The starting design was a nanobody directed at a bacterial Tox-PL-2 domain-containing protein. All structures and outcomes described here were computed predictions, not experimental measurements.

Target sequence: MVKLNDSQIYQEISKIVNQFELYQCYECAKAVMQWLTDNKIEGKVIELRTRYHDEDYIISDRIGNDQSITTNGKHYGVEVRGRVFDNLSVEGMTRENWLKDFHCQSEEFIITEVGE

Starting nanobody: QVQLVESGGALVQPGGSLRLSCAASGFTTRPVLSRWYRQAPGKEREWVAGISYKDGYTSYEDSVKGRFTISRDDARNTVYLQMNSLKPEDTAVYYCAKVYFDSSNRAQQYWGQGTQVTVSS

Predicted structure:
């Protein structure tokens, strides 16, 4: 069993998330979780969902345009060792900053830890 | 009606600084974001920086991090872009934008007319 330090873990996750495009956030999260499980590293999936079901449009400050990052009002990231990773950028963010990155009409979101 | 007017663009030498302003008028609703974009000749318009109205969170495109700072003055209804350590690659027309969600839950951006920044030795 290979023991990786945090920097090495982040680099491997960055390689994984870089393979995914817009609208592939769930597949990205699954791939990261599979890698973490294979390496016996704890992580958790974080689901960010608009509070109101008619709000299926979420924008991200990181993307820098008015295009929705989702088609169903949901977005996923994986938190590991104090950083949240998703398909929108190759670098992880603190959970606080990751949550602040997103906007919808009501500015209200439901956050759920999914899996594990 | 929302009007956005950029100002502060100029010709500067490499390493110089500029502060761009985006004065807004005609608001009846609060936007969710203000942003700066730039467009160099022959290139697509690219996002540079953003600031959130809900909590003041700021974000930057990688090539400007540490050099550019976005800020708001709500009393003056103005957004700023402080640009330091300017490089020839920063030469572009700079646009401000404000984003709000319409009644159909879709994001809409309002744009200013732009201000020219030229960095040349």
């Amino acid at each position: 069993m290979v023991k990786l330090n945090d920097s090495q873990i982040y680099q491997e996750i960055s390689k994984i998330v870089n393979q995914f495009e817009l609208y592939q956030c769930y597949e990205c999260a699954k791939a990261v979780m599979q890698w973490l499980t294979d390496n016996k590293i704890e992580g958790k999936v974080i689901e960010l969902r608009t509070r109101y079901h008619d709000e299926d449009y979420i924008i991200s400050d990181r993307i820098g345009n008015d295009q929705s990052i989702t088609t169903n009002g949901k977005h996923y990231g994986v938190e590991v060792r104090g950083r949240v990773f998703d398909n929108l950028s190759v670098e992880g963010m603190t959970r606080e900053n990751w949550l602040k990155d997103f906007h919808c009409q009501s500015e209200e979101f439901i956050i759920t830890e999914v899996g594990e | 009606q929302v009007q956005l007017v950029e100002s502060g663009g100029a010709l500067v030498q490499p390493g110089g600084s500029l502060r761009l302003s985006c004065a807004a008028s005609g608001f009846t609703t609060r936007p969710v974001l203000s942003r700066w974009y730039r467009q160099a000749p022959g290139k697509e318009r690219e996002w540079v920086a953003g600031i959130s109205y809900k909590d003041g969170y700021t974000s930057y495109e990688d090539s400007v991090k540490g050099r550019f700072t976005i800020s708001r003055d709500d009393a003056r209804n103005t957004v700023y872009l402080q640009m330091n350590s300017l490089k020839p690659e920063d030469t572009a027309v700079y646009y401000c934008a404000k984003v709000y969600f319409d009644s159909s839950n879709r994001a809409q951006q309002y744009w200013g007319q732009g201000t020219q920044v030229t960095v040349s030795s």

Residues were numbered sequentially along each chain, not by an antibody scheme. The nanobody sat mostly on target loops. In CDR3, Phe101 lay among target Tyr57, Ile59, His103, Cys104 and Gln105. In CDR2, Lys54 formed a salt bridge with target Glu107, and the binder's own Tyr57 leaned on Asn97 and Lys100 of a target helix. Arg35 of CDR1 and the framework residues Tyr37 and Trp47 gathered around target Gly64.

## Step 1: positions 35 and 57

With Arg35 to Ser and Tyr57 to Asn, the nanobody was predicted to bind worse than the starting design. Ser35 lost the arginine's hydrogen bond to the backbone of target Asn65, Asn57 made no lasting contact with the target, and the pose shifted. Both side chains had become shorter, and either could have been responsible.

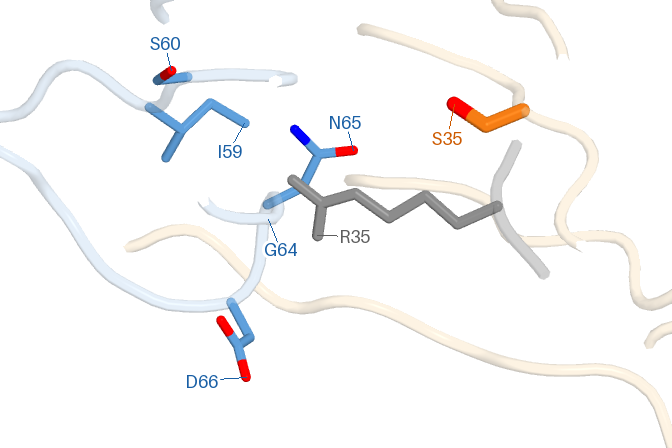
Arg35 to Ser, with the old side chain gray, the new one orange, and target Ile59, Ser60 and Gly64 through Asp66 blue. Only one of the repeated predictions is pictured each time, with dashes for its possible hydrogen bonds; the description keeps to bonds found in a majority of the models.

## Step 2: positions 99 and 105

Val99 to Tyr and Asn105 to Tyr made predicted binding far worse. Val99 had grazed target Ile59, while Asn105 had hydrogen-bonded to target Gln105 and the Asp54 backbone. The variant could not be placed reliably on the target, so crowding by the new rings remained only a guess.

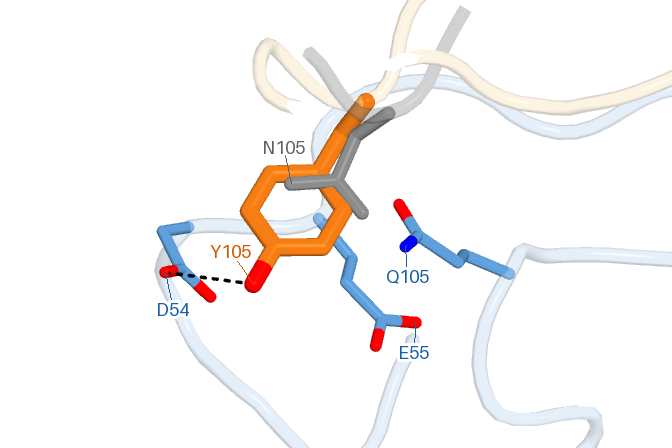
Asn105 to Tyr beside target Asp54, Glu55 and Gln105.

## Step 3: position 101

The single substitution Phe101 to Leu gave a variant predicted to bind far worse. No dependable binding mode emerged. Leucine is hydrophobic but smaller and not flat, which suggested that the patch around target Ile59 and His103 favored the broad face of a ring.

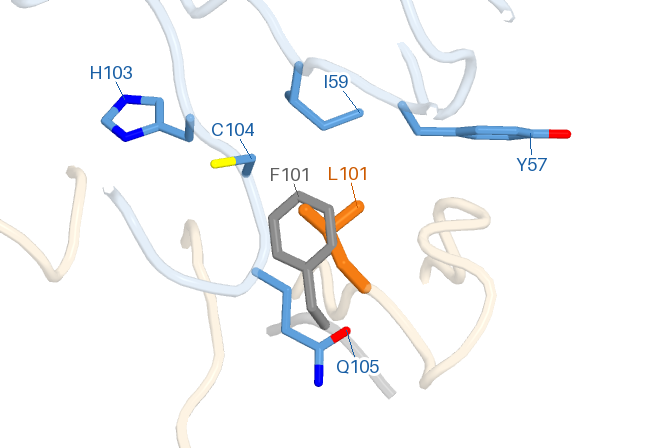
Phe101 to Leu among target Tyr57, Ile59, His103, Cys104 and Gln105.

## Step 4: positions 57 and 59

Pairing Tyr57 to Lys with Ser59 to Glu led to far worse predicted binding. Lys57 only brushed target Asn97 and Lys100, where the tyrosine had rested, and Glu59 found no stable partner. Each substitution put a charge near a like one, target Lys100 and Asp61 respectively, but neither effect was isolated.

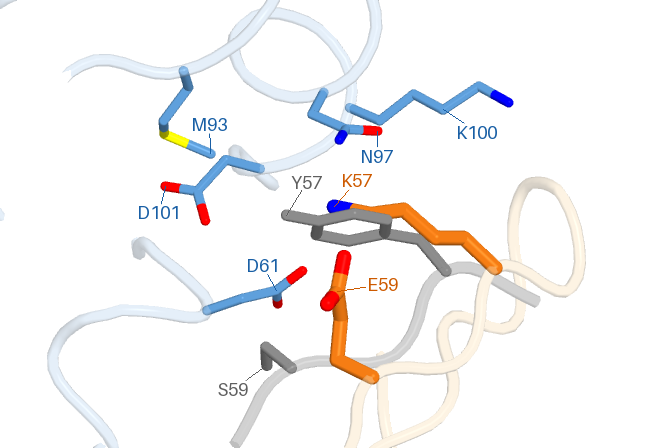
Tyr57 to Lys and Ser59 to Glu near target Asp61, Asn97, Lys100 and Asp101.

## Step 5: positions 101 and 107

A variant carrying Phe101 to Val and Ala107 to Val was predicted to bind far worse. Its placement was too uncertain to read contacts from. Given step 3, losing the ring could have sufficed, leaving open whether valine fitted where Ala107 had met target Tyr57, Ile59 and Asp66.

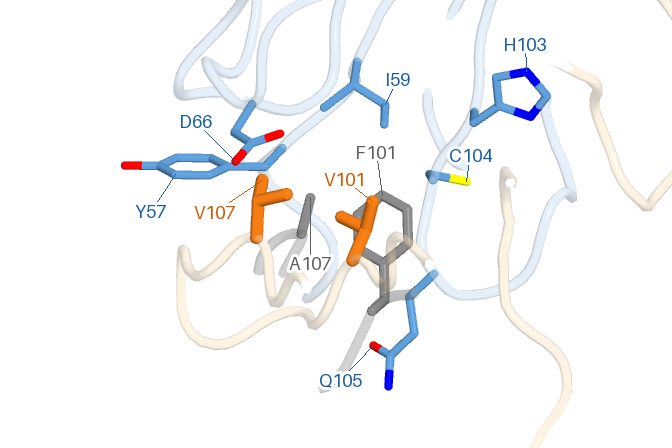
Phe101 to Val and Ala107 to Val with target Tyr57, Ile59, Asp66 and His103.

## Step 6: positions 57 and 101

Predicted binding was worse after Tyr57 to His and Phe101 to Ile. His57 kept the contacts with target Asn97 and Lys100. Ile101 retained most of the phenylalanine's neighbors but missed target Tyr57, and binder Ala107 came away from target Ile59. Looser CDR3 packing seemed the likelier cause, although the histidine could not be ruled out.

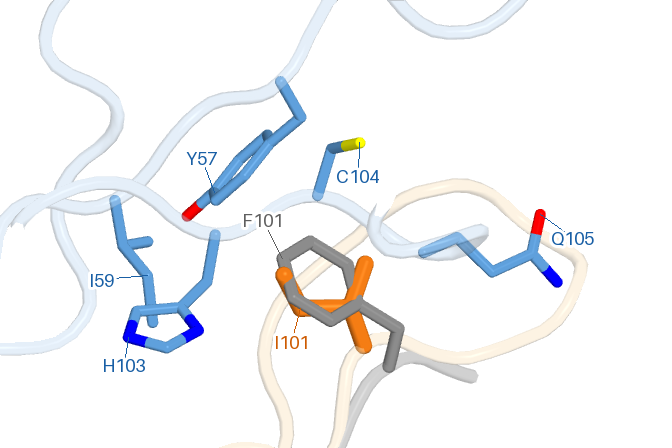
Phe101 to Ile among target Tyr57, Ile59, His103, Cys104 and Gln105.

## Step 7: position 105

Asn105 to Gly left predicted binding about the same, and the starting design remained the parent sequence. The hydrogen bonds to target Asp54 and Gln105 disappeared, while binder Arg106 traded its salt bridge with target Asp56 for a hydrogen bond to target Tyr57. The lost bonds apparently added little or were offset.

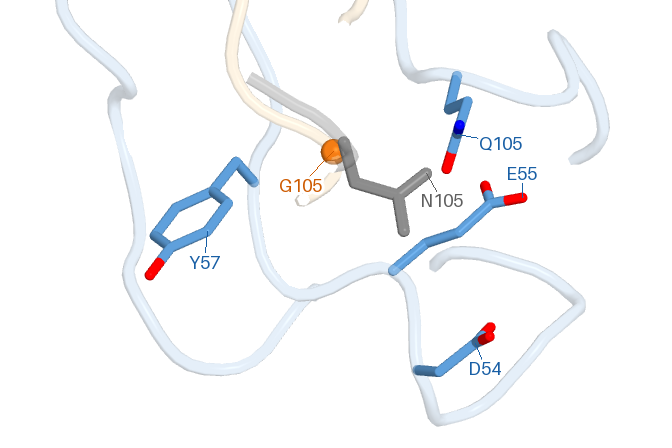
Asn105 to Gly beside target Asp54, Glu55, Tyr57 and Gln105.

## Step 8: position 52

With Ser52 to Arg, the nanobody was predicted to bind better, and it became the parent sequence. The serine in CDR2 had hardly reached target His103, whereas arginine lay against both His103 and Glu107. Its length and positive charge plausibly suited a gap beside an acidic residue. Elsewhere, binder Arg35 and Trp47 moved from target Gly64 to Asp61, with Arg35 forming a salt bridge.

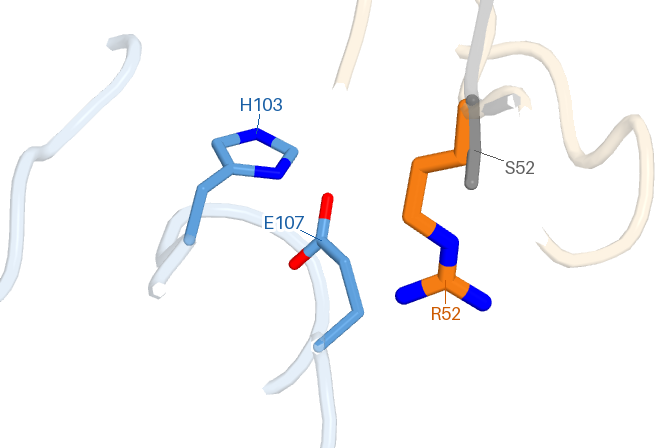
Ser52 to Arg near target His103 and Glu107, with the old binder laid onto the new pose.

## Step 9: positions 52 and 109

Arg52 to Ser, combined with Gln109 to Phe, worsened predicted binding. Ser52 hydrogen-bonded to target Glu107 but gave up the packing against His103. In CDR3, Phe109 touched target Asn65 and Asp66 without the backbone hydrogen bond that Gln109 had made to Asp66. Undoing step 8 probably contributed, and the phenylalanine's share was unclear.

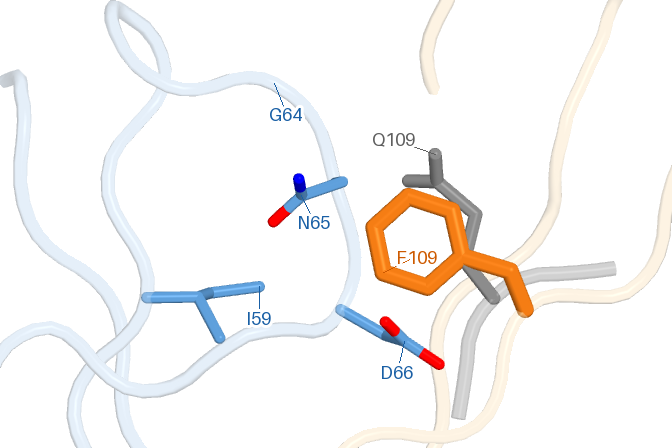
Gln109 to Phe beside target Ile59, Gly64, Asn65 and Asp66.

## Step 10: position 107

The Ala107 to Asn variant was predicted to bind worse. Asparagine stayed against target Ile59 and replaced the alanine's packing against Asp66 with a hydrogen bond to that residue's backbone. The contacts did not clearly explain the decline, though partly burying a polar amide may have cost more than the bond returned.

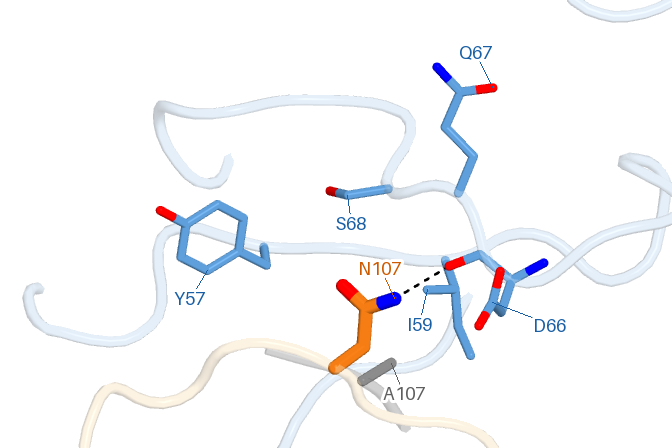
Ala107 to Asn with target Tyr57, Ile59, Asp66, Gln67 and Ser68.

## Step 11: positions 57 and 106

Tyr57 to Glu and Arg106 to Tyr produced a design predicted to bind better, and both entered the parent sequence. Glu57 formed a salt bridge with target Lys100 in place of the tyrosine's hydrogen bond. Tyr106 stayed against target Tyr57 but lacked the arginine's hydrogen bond to it. Binder Arg35 and Tyr37 also gained hydrogen bonds to the target backbone at Ser60 and Asp61. The new charge pair was a plausible contributor, but the gain belonged to the substitutions jointly.

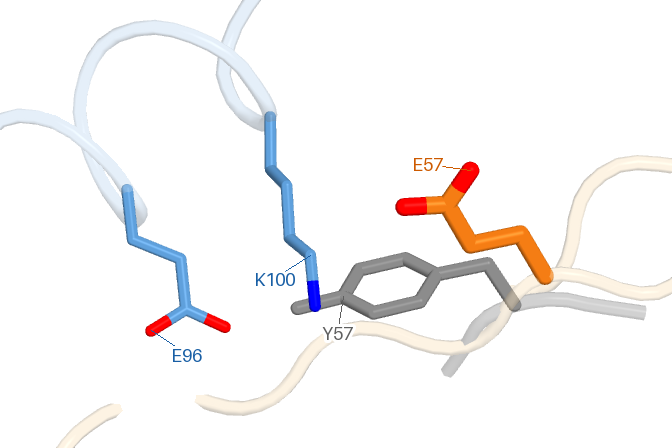
Tyr57 to Glu near target Glu96 and Lys100.

## Step 12: positions 32 and 106

After Val32 to Ser and Tyr106 to Arg, predicted binding was better, and both were carried forward. Ser32 in CDR1 only skimmed target Glu107, where valine had rested, and binder Arg52 gained a salt bridge with that glutamate. Arg106 lay against target Tyr57 as the tyrosine had. A smaller, polar neighbor may have helped Arg52 pair with Glu107, though the serine was never tested alone.

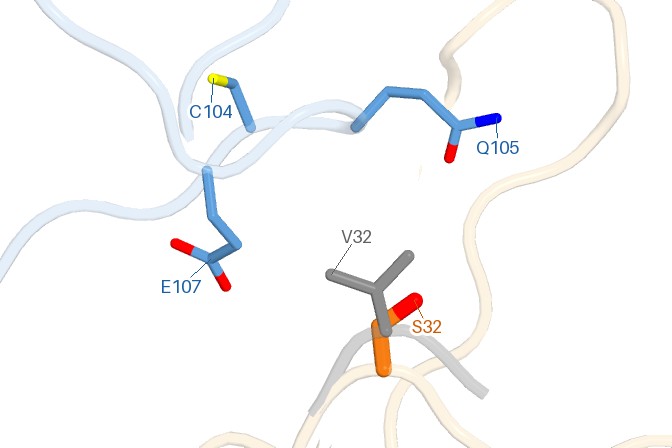
Val32 to Ser beside target Cys104, Gln105 and Glu107.

## Step 13: position 105

Asn105 to Gly, made on the updated parent sequence, was predicted to bind about as well and was not kept. Glycine lost the hydrogen bond to the target Asp54 backbone and the contact with Glu55, while binder Arg106 gained a hydrogen bond to target Tyr57. As in step 7, the asparagine appeared dispensable.

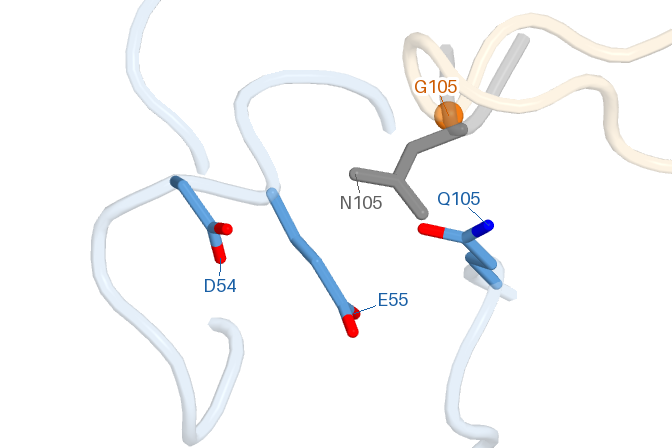
Asn105 to Gly with target Asp54, Glu55 and Gln105.

## Step 14: position 99

Changing Val99 to Leu made predicted binding worse. Leucine kept the contact with target Ile59 and also reached Asp66, but binder Phe101 parted from target His103 and binder Ala107 from target Tyr57. The longer side chain may have nudged the rest of CDR3 out of its seat.

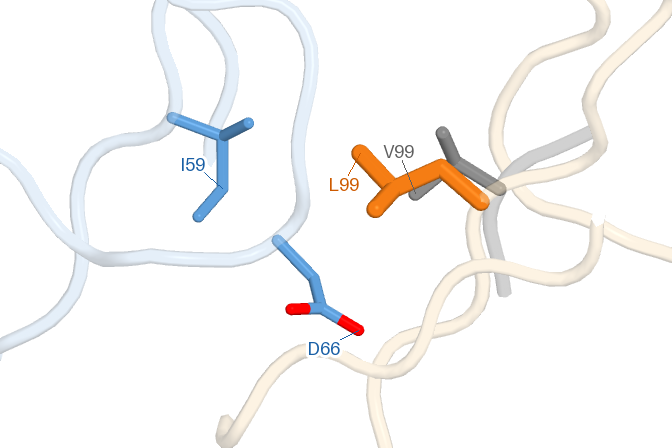
Val99 to Leu beside target Ile59 and Asp66.

## Step 15: positions 33 and 109

With Leu33 to Met and Gln109 to Leu, the design was predicted to bind far worse. Met33 still met target His103, although binder Arg52 no longer did. Leu109 touched target Asp66 but lost the hydrogen bonds to Gly64 and Asp66, and binder Arg35 and Tyr37 lost theirs to the same target loop. Removing the amide may have loosened this polar network, with the methionine possibly adding to the damage.

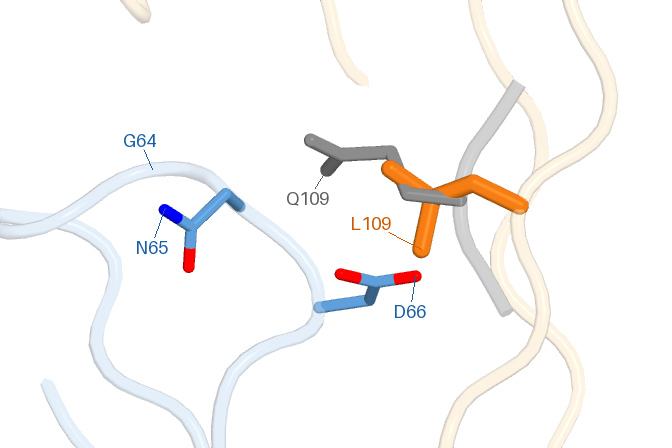
Gln109 to Leu near target Gly64, Asn65 and Asp66.

## Step 16: position 106

Arg106 to Lys made no appreciable difference to predicted binding, and the parent sequence stood. Lysine rested on target Tyr57 as arginine had, consistent with either long side chain serving there. Binder Glu57 lost some packing against target Lys100 at no evident cost.

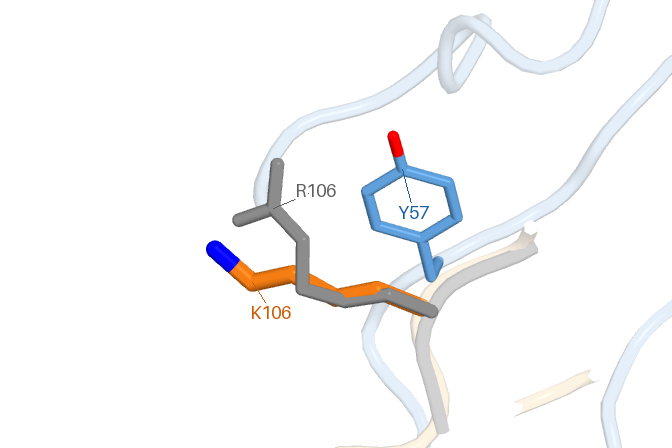
Arg106 to Lys beside target Tyr57.

## Step 17: positions 57 and 108

The variant with Glu57 to Arg and Gln108 to Glu was predicted to bind about as well as the parent sequence and was not adopted. Arg57 lost the salt bridge but stayed against target Lys100 and hydrogen-bonded to its backbone. Binder residue 108 had only glancing contact with target Asp66 before and after. A negative charge at position 57 therefore seemed optional, at least in this pairing.

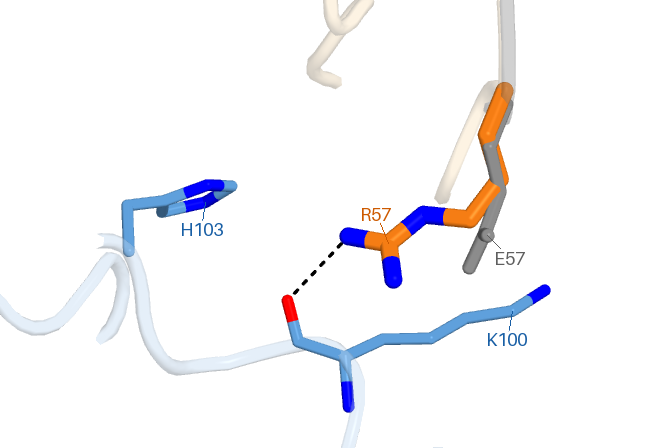
Glu57 to Arg near target Lys100 and His103.

## The resulting design

The best design overall came from step 12 and was predicted to bind far better than the start, with a confidently modelled interface. Its net substitutions were Val32 to Ser, Ser52 to Arg and Tyr57 to Glu.

Final nanobody: QVQLVESGGALVQPGGSLRLSCAASGFTTRPSLSRWYRQAPGKEREWVAGIRYKDGETSYEDSVKGRFTISRDDARNTVYLQMNSLKPEDTAVYYCAKVYFDSSNRAQQYWGQGTQVTVSS

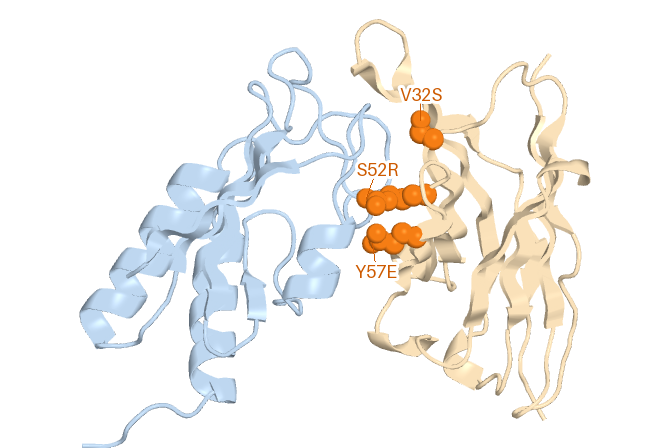
The whole final complex, with the target pale blue, the binder pale orange and the side chains that differ from the start as orange spheres.

## What the predictions favored

The predictions favored a binder with phenylalanine at 101, seated against target Ile59 and His103 through Gln105, and supported by compact nonpolar residues, valine at 99 and alanine at 107. They also favored a long, positive arginine at 52 that reached target His103 and Glu107, accompanied in the best design by a small serine at 32.

Along the target loop from Ser60 to Asp66, binder Arg35, Tyr37 and Gln109 supplied hydrogen bonds. Variants replacing Arg35 or Gln109 were predicted to bind worse, though each carried a second substitution. Binder position 57 appeared to need a side chain that held contact with target Lys100, as both glutamate and arginine did. Positions 105 and 106 were more forgiving, accepting glycine and lysine respectively.

The predictions argued against aliphatic replacements for Phe101, extra bulk at 99 or 107, and hydrophobic replacements for Gln109, with the clearest evidence coming from the single substitutions at 99, 101 and 107.